Side-chain changes in a minibinder against a bacterial truncated hemoglobin

The binder covered a largely helical surface of a bacterial group II truncated hemoglobin, where aromatic and aliphatic side chains lay among arginines and glutamates. All structures and effects on binding were computational predictions, not measurements.

Target sequence: MNGYGNDMSPYHAAGELAGVTSLVDAFYSNMDTFPEACVIRKMHPEDLTEARKKLTYFLCGVLGGPRLYIDHYGPVNLPDFHRKFPIGTEERDAWMLCMQHAIAVQPYEISFKEFLLARLWVPAERIRMVNTIQTSQLRSPRKRQDFRASRSENVHEPSDFLAV

Starting binder sequence: SEELSQDEFYREQARLQKRLNRLYQEFLAEAKAEDGDEEEIEELLEAIKEAYEEMKELDKKFGKSDNSYFVDLLEDDLEFLSSF

Structure prediction before any mutation:
Amino acid sequence: MNGYGNDMSPYHAAGELAGVTSLVDAFYSNMDTFPEACVIRKMHPEDLTEARKKLTYFLCGVLGGPRLYIDHYGPVNLPDFHRKFPIGTEERDAWMLCMQHAIAVQPYEISFKEFLLARLWVPAERIRMVNTIQTSQLRSPRKRQDFRASRSENVHEPSDFLAV
Amino acid sequence: SEELSQDEFYREQARLQKRLNRLYQEFLAEAKAEDGDEEEIEELLEAIKEAYEEMKELDKKFGKSDNSYFVDLLEDDLEFLSSF
């Protein structure tokens, strides 16, 4: 039985579904207003309702809560549309800036804010790196020919950035 | 020692995660480099595994009996990195 009610998990420290929802609302409010986020904002549809839901569900799972993203949206495939939106260091940093400010306004202890920001860098960087690999093709080691062998569909897709 | 407060737990988790993030960057840069050093790639992967084990040990010291889903996601990231 998966215990997403575990009091010791980061999911509980974040305030569970309601707290993660508040965090994501603040995050997308920052994306709407920060000049640094202009490019990643344009990668999203005008209506952010679905993007908020996707990111909320994704973060619940990342934090040790229920795996709502997989349950609702299924496994994530790398669709060709990812090549339409280059994701570089600037886009990763803009995403992290929006998240940093969203975390800052939450009623979290400072140590948890620091942990959460550091933890969320991993999926942001992996999205950048996967985008870079797909466009460059500079290294092709023998083991890397099975590139689709990645098993974590939710953490590694630019679609979590782009929503819809 | 054995009496980590919740604040100390998250401070240590943040420290380990920041170290892990730096190792991820170094690993990916070396794995993508045209002249990347296979021995250094292996050493970086081992350092990542060690940091991951330290995070698991920290969870045990805080008194958790259950692995969090967050630990499972780190395992998925490690599997991806190991494919390089």

The starting design, an 84-residue minibinder, met this surface mainly through its first and third helices. It served as the current lead until a variant surpassed it.

The first variant carried Q17E, in helix 1, where the binder's Gln17 lay against target Ala118 and Arg119. The mutation was predicted to be a large loss for binding. No reliable bound arrangement emerged, so there were no contacts to explain why.

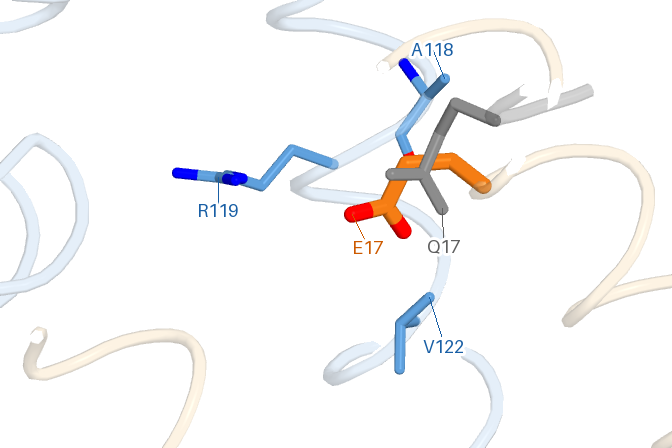
Q17E beside target Ala118, Arg119 and Val122, with the old side chain gray, the new one orange and target residues blue. In every panel, a dashed line is a polar contact in that particular model; only those that persist from model to model count as bonds in the text.

Q17E was next paired with F80Y, in helix 3, where Phe80 rested on target Arg126. Predicted affinity worsened sharply. The binder's placement was again uncertain, and since Q17E alone had done the same, little could be learned about the tyrosine.

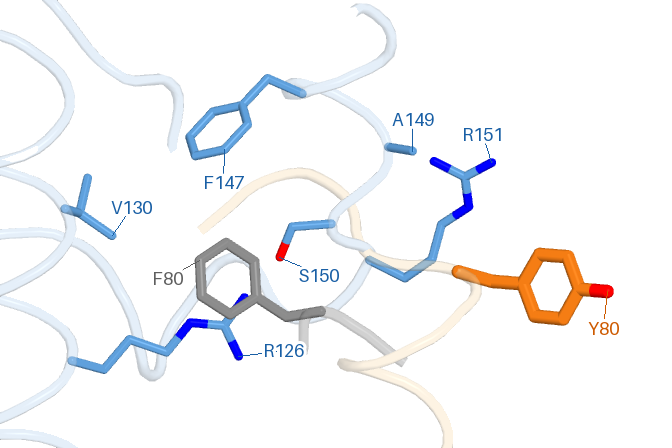
F80Y, overlaid on the earlier design's pose, near target Arg126, Val130 and Phe147.

L28T and K32V altered the far end of helix 1, where Leu28 touched target Met129 and Lys32 grazed target Gln137 and Leu138. In modelled binding, this variant was improved, and it became the current lead. The binder shifted. Thr28 hydrogen-bonded to target Arg128 and met Met129 and Thr132, while Val32 settled against Thr132, Ile133 and Ser136. Compact, branched side chains may have suited this weakly polar patch, though neither mutation was tested alone.

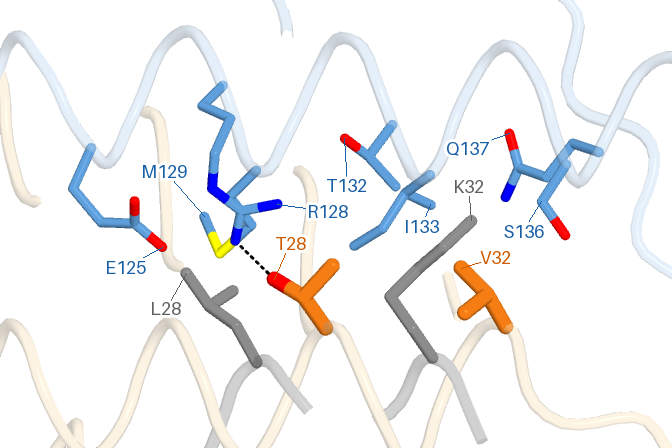
L28T and K32V near target Arg128, Met129, Thr132, Ile133 and Ser136.

K18R replaced a helix 1 lysine touching target Ala118, and D66N a loop aspartate with no lasting target contact. With both applied, binding was expected to strengthen, and both were carried forward. Arg18 only brushed target Glu114 and Ala118, Asn66 made no stable contact, and Thr28 lost its hydrogen bond. These contacts did not explain the gain.

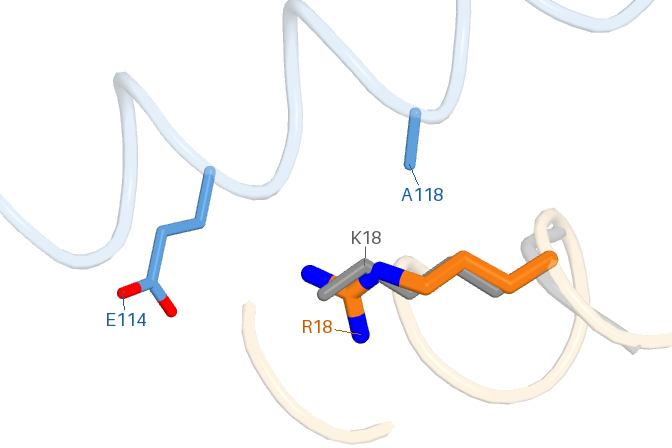
K18R beside target Glu114 and Ala118.

Q25E placed a charge in helix 1, where Gln25 lay against target Glu125. It was a large predicted loss for binding. Glu25 formed a salt bridge with target Arg92 but also sat near the like-charged Glu125. Repulsion may have offset the bridge in this particular setting.

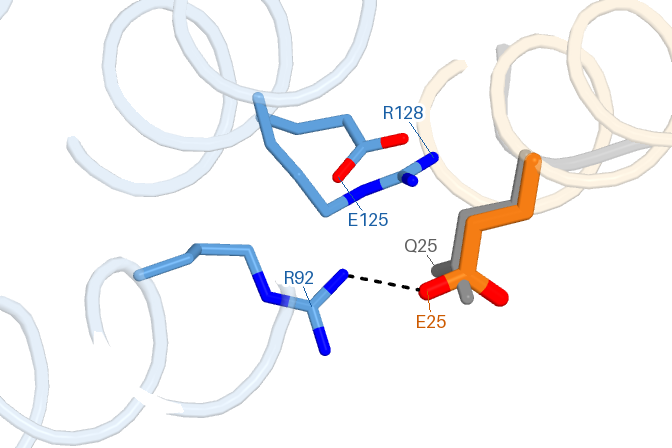
Q25E among target Arg92, Glu125 and Arg128.

Y10I replaced a helix 1 tyrosine nestled against target Ser111, Phe112 and Phe115, while G63N replaced a loop glycine skimming target Asn6. Computed affinity fell steeply. The binder moved, Ile10 failed to reach Phe112, and Asn63 made only glancing contacts. Lost aromatic packing was a plausible cause, although replacing a flexible glycine could also have mattered.

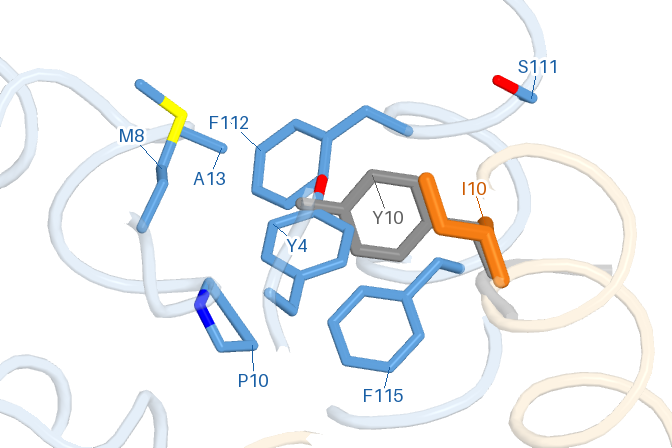
Y10I against target Ser111, Phe112 and Phe115.

D35L changed a loop residue with no persistent target contact, and F62R a helix 2 residue at the fringe of target Asn6. The variant's predicted binding was impaired. Leu35 stayed clear of the target, and Arg62 merely grazed target Asp7 and Met8. Such sparse contacts offered no clear explanation.

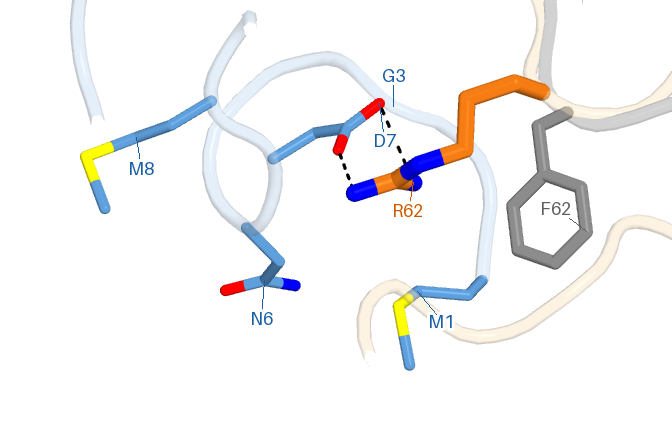
F62R near target Asn6, Asp7 and Met8.

Q13R changed a helix 1 glutamine lying on target Phe115, and F84Y the terminal phenylalanine, then against target Ile133. Binding was expected to weaken. Arg13 kept its contact and Tyr84 added target Met129, but the binder shifted and its Gln17 lost hydrogen bonds to target Phe115 and Arg119. The added packing perhaps did not repay that disturbance.

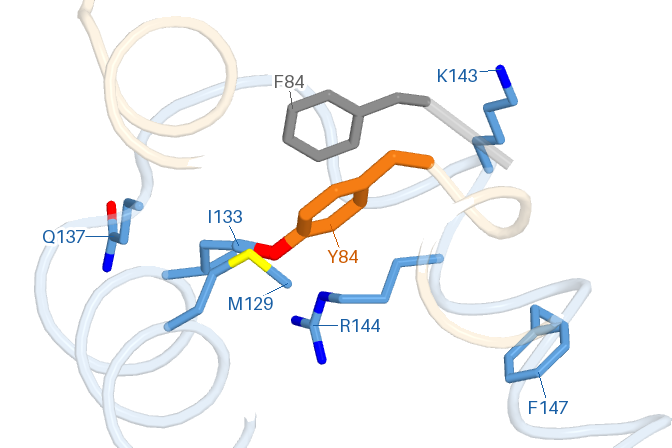
F84Y near target Met129 and Ile133.

M55A shortened a helix 2 residue with no regular target contact, and L81D replaced a helix 3 leucine touching target Met129. The pair was a large computed loss for binding. Asp81 no longer engaged the target, and the binder moved. A carboxylate was probably a poor partner for methionine, though Ala55 might also have loosened the binder's own fold.

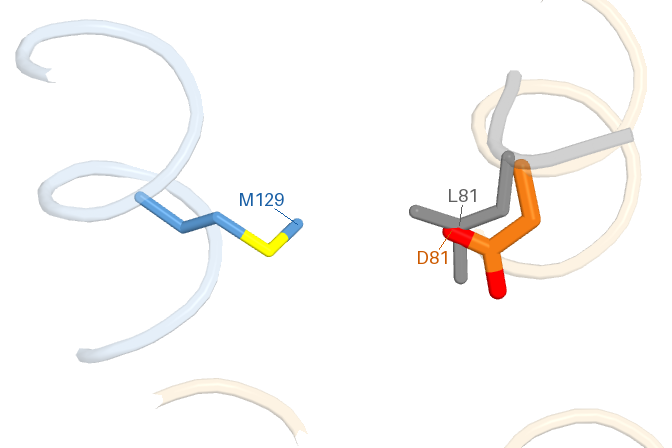
L81D beside target Met129.

N21V changed a helix 1 asparagine lying against target Trp121 and Glu125. Predicted affinity improved, and this variant became the current lead. Val21 kept both contacts and added target Val122. A small hydrophobic side chain likely suited the tryptophan and valine better than an amide, which must give up water to be buried.

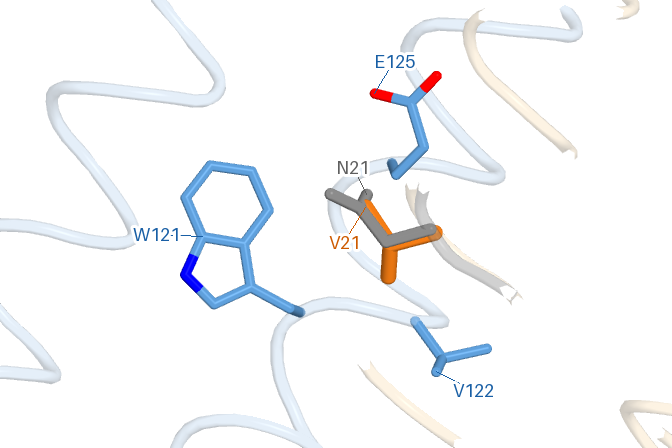
N21V against target Trp121, Val122 and Glu125.

Y10E and Y24I removed two helix 1 rings, Tyr10 from target Ser111, Phe112 and Phe115, and Tyr24 from target Glu125, Arg126 and Met129. Modelled binding was severely impaired. Glu10 kept its neighbors and hydrogen-bonded to Ser111 and the Phe112 backbone, while Ile24 lost Arg126. Together with the Y10I variant, this suggested that position 10 preferred a ring, though neither variant isolated it.

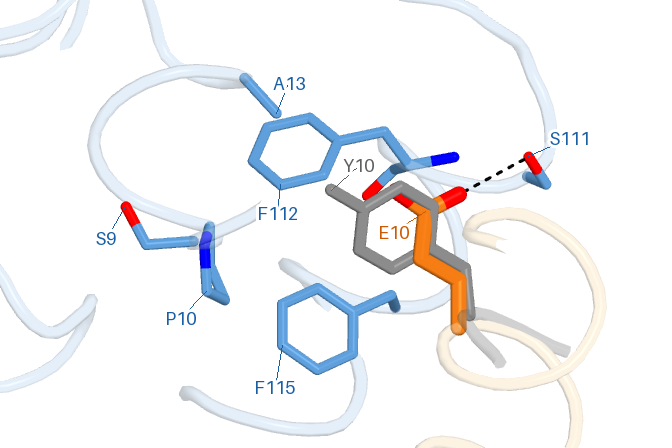
Y10E near target Ser111, Phe112 and Phe115.

L73S replaced a helix 3 leucine touching target Phe58, and F84W enlarged the terminal residue, now against target Lys143 and Phe147. With both applied, binding was predicted to weaken. Ser73 lost Phe58 and only skirted target Arg126, while Trp84 moved to target Ile133, Gln137 and Arg144. Giving up either phenylalanine contact could have been responsible.

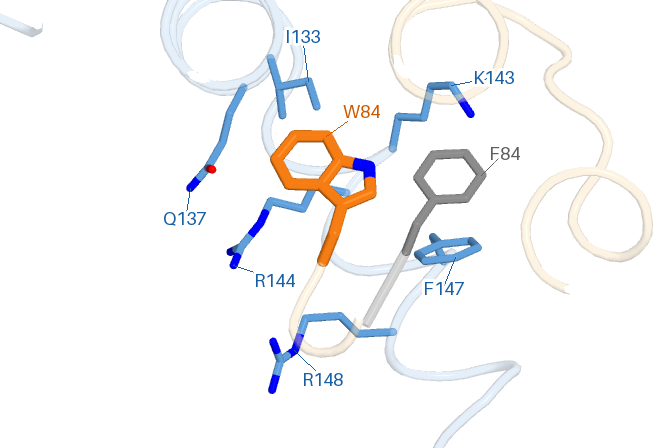
F84W among target Ile133, Gln137, Lys143, Arg144 and Phe147.

F70E and L73Y both altered helix 3, where Phe70 touched target Val62, Arg119 and Val122, and Leu73 touched target Phe58. They were a predicted loss for binding. Glu70 formed a salt bridge with Arg119 but left both valines, and the binder's Gln17 lost its earlier hydrogen bonds. Tyr73 reached Phe58 and Val62, and its backbone bonded to target Arg126. The ion pair probably could not replace the ring's hydrophobic coverage, though the bulkier Tyr73 may have contributed.

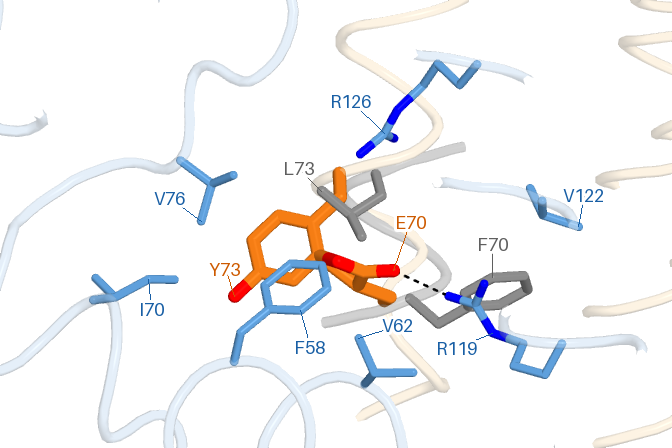
F70E and L73Y near target Phe58, Val62, Arg119, Val122 and Arg126.

Q17E returned alongside D77I. In the current lead, Gln17 lay among target Phe115, Ala118, Arg119 and Val122, hydrogen-bonding to the Phe115 backbone and Arg119, while Asp77 in helix 3 formed a salt bridge with target Arg126. Computed affinity was roughly maintained, and the current lead stayed. Glu17 lost Phe115 but paired with Arg119. Ile77 still touched Arg126, and the binder's Asp76 took over the salt bridge, so the exchanges may have balanced.

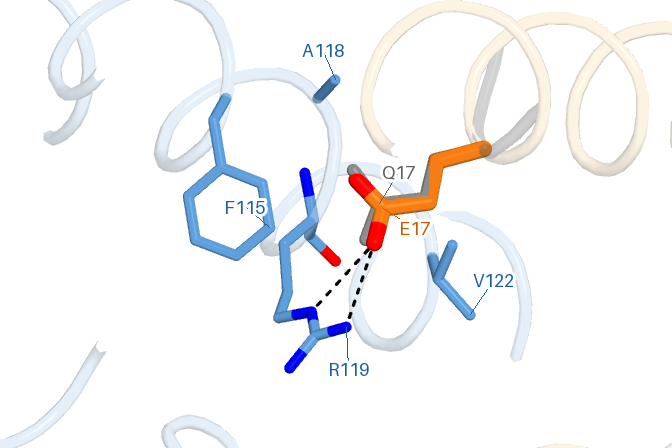
Q17E among target Phe115, Ala118, Arg119 and Val122.

Q17E was also combined with Q25E, replacing the same Gln17 and the glutamine against target Glu125. Predicted binding was essentially unchanged, and neither mutation was kept. Glu17 formed a salt bridge with target Arg119, and Glu25 with target Arg92 while remaining near Glu125. Each had been very costly alone in an earlier design, so their effects apparently depended on the surrounding sequence and pose.

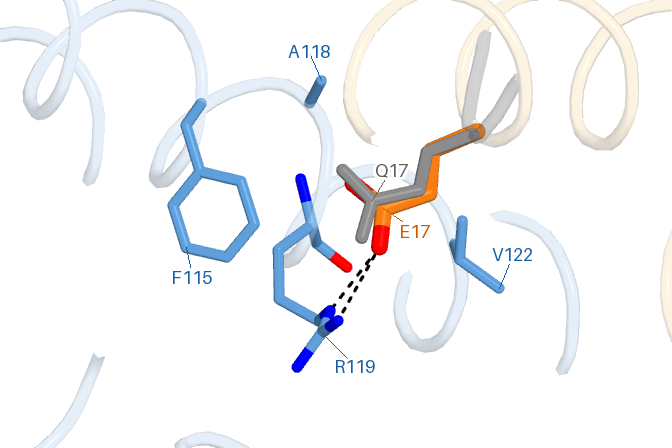
Q17E, from the variant also carrying Q25E, near target Phe115, Ala118, Arg119 and Val122.

The best design overall carried K18R, N21V, L28T, K32V and D66N. It was predicted to bind far better than the start, with a confidently modelled interface.

Final binder sequence: SEELSQDEFYREQARLQRRLVRLYQEFTAEAVAEDGDEEEIEELLEAIKEAYEEMKELDKKFGKSNNSYFVDLLEDDLEFLSSF

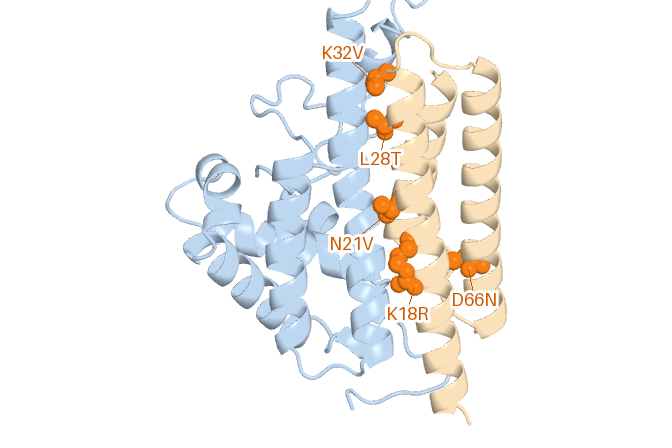
The final complex, with the target pale blue, the binder pale orange and side chains that differ from the start as orange spheres.

The predictions favored close, mostly uncharged packing along binder helix 1: an aromatic ring at position 10 for target Phe112 and Phe115, glutamine at 17 for Phe115 and Arg119, valine at 21 for Trp121 and Val122, tyrosine at 24 for Arg126 and Met129, and compact side chains at 28 and 32 for Met129, Thr132 and Ile133. In helix 3, they favored keeping the binder's hydrophobic Phe70, Leu73 and Leu81 against target Val62, Phe58 and Met129, respectively, followed by phenylalanine at 84. The binder's Tyr69 and Phe80 added further packing, and its Asp72 and Asp77 paired with target Arg67 and Arg126. Most of these preferences rested on paired mutations or contacts, and only valine at 21 improved the prediction on its own.

The predictions argued against trading rings or leucines at the interface for acidic or small polar residues, and against enlarging position 84. Glutamate at 17 or 25 was tolerated at best, even when it formed a salt bridge.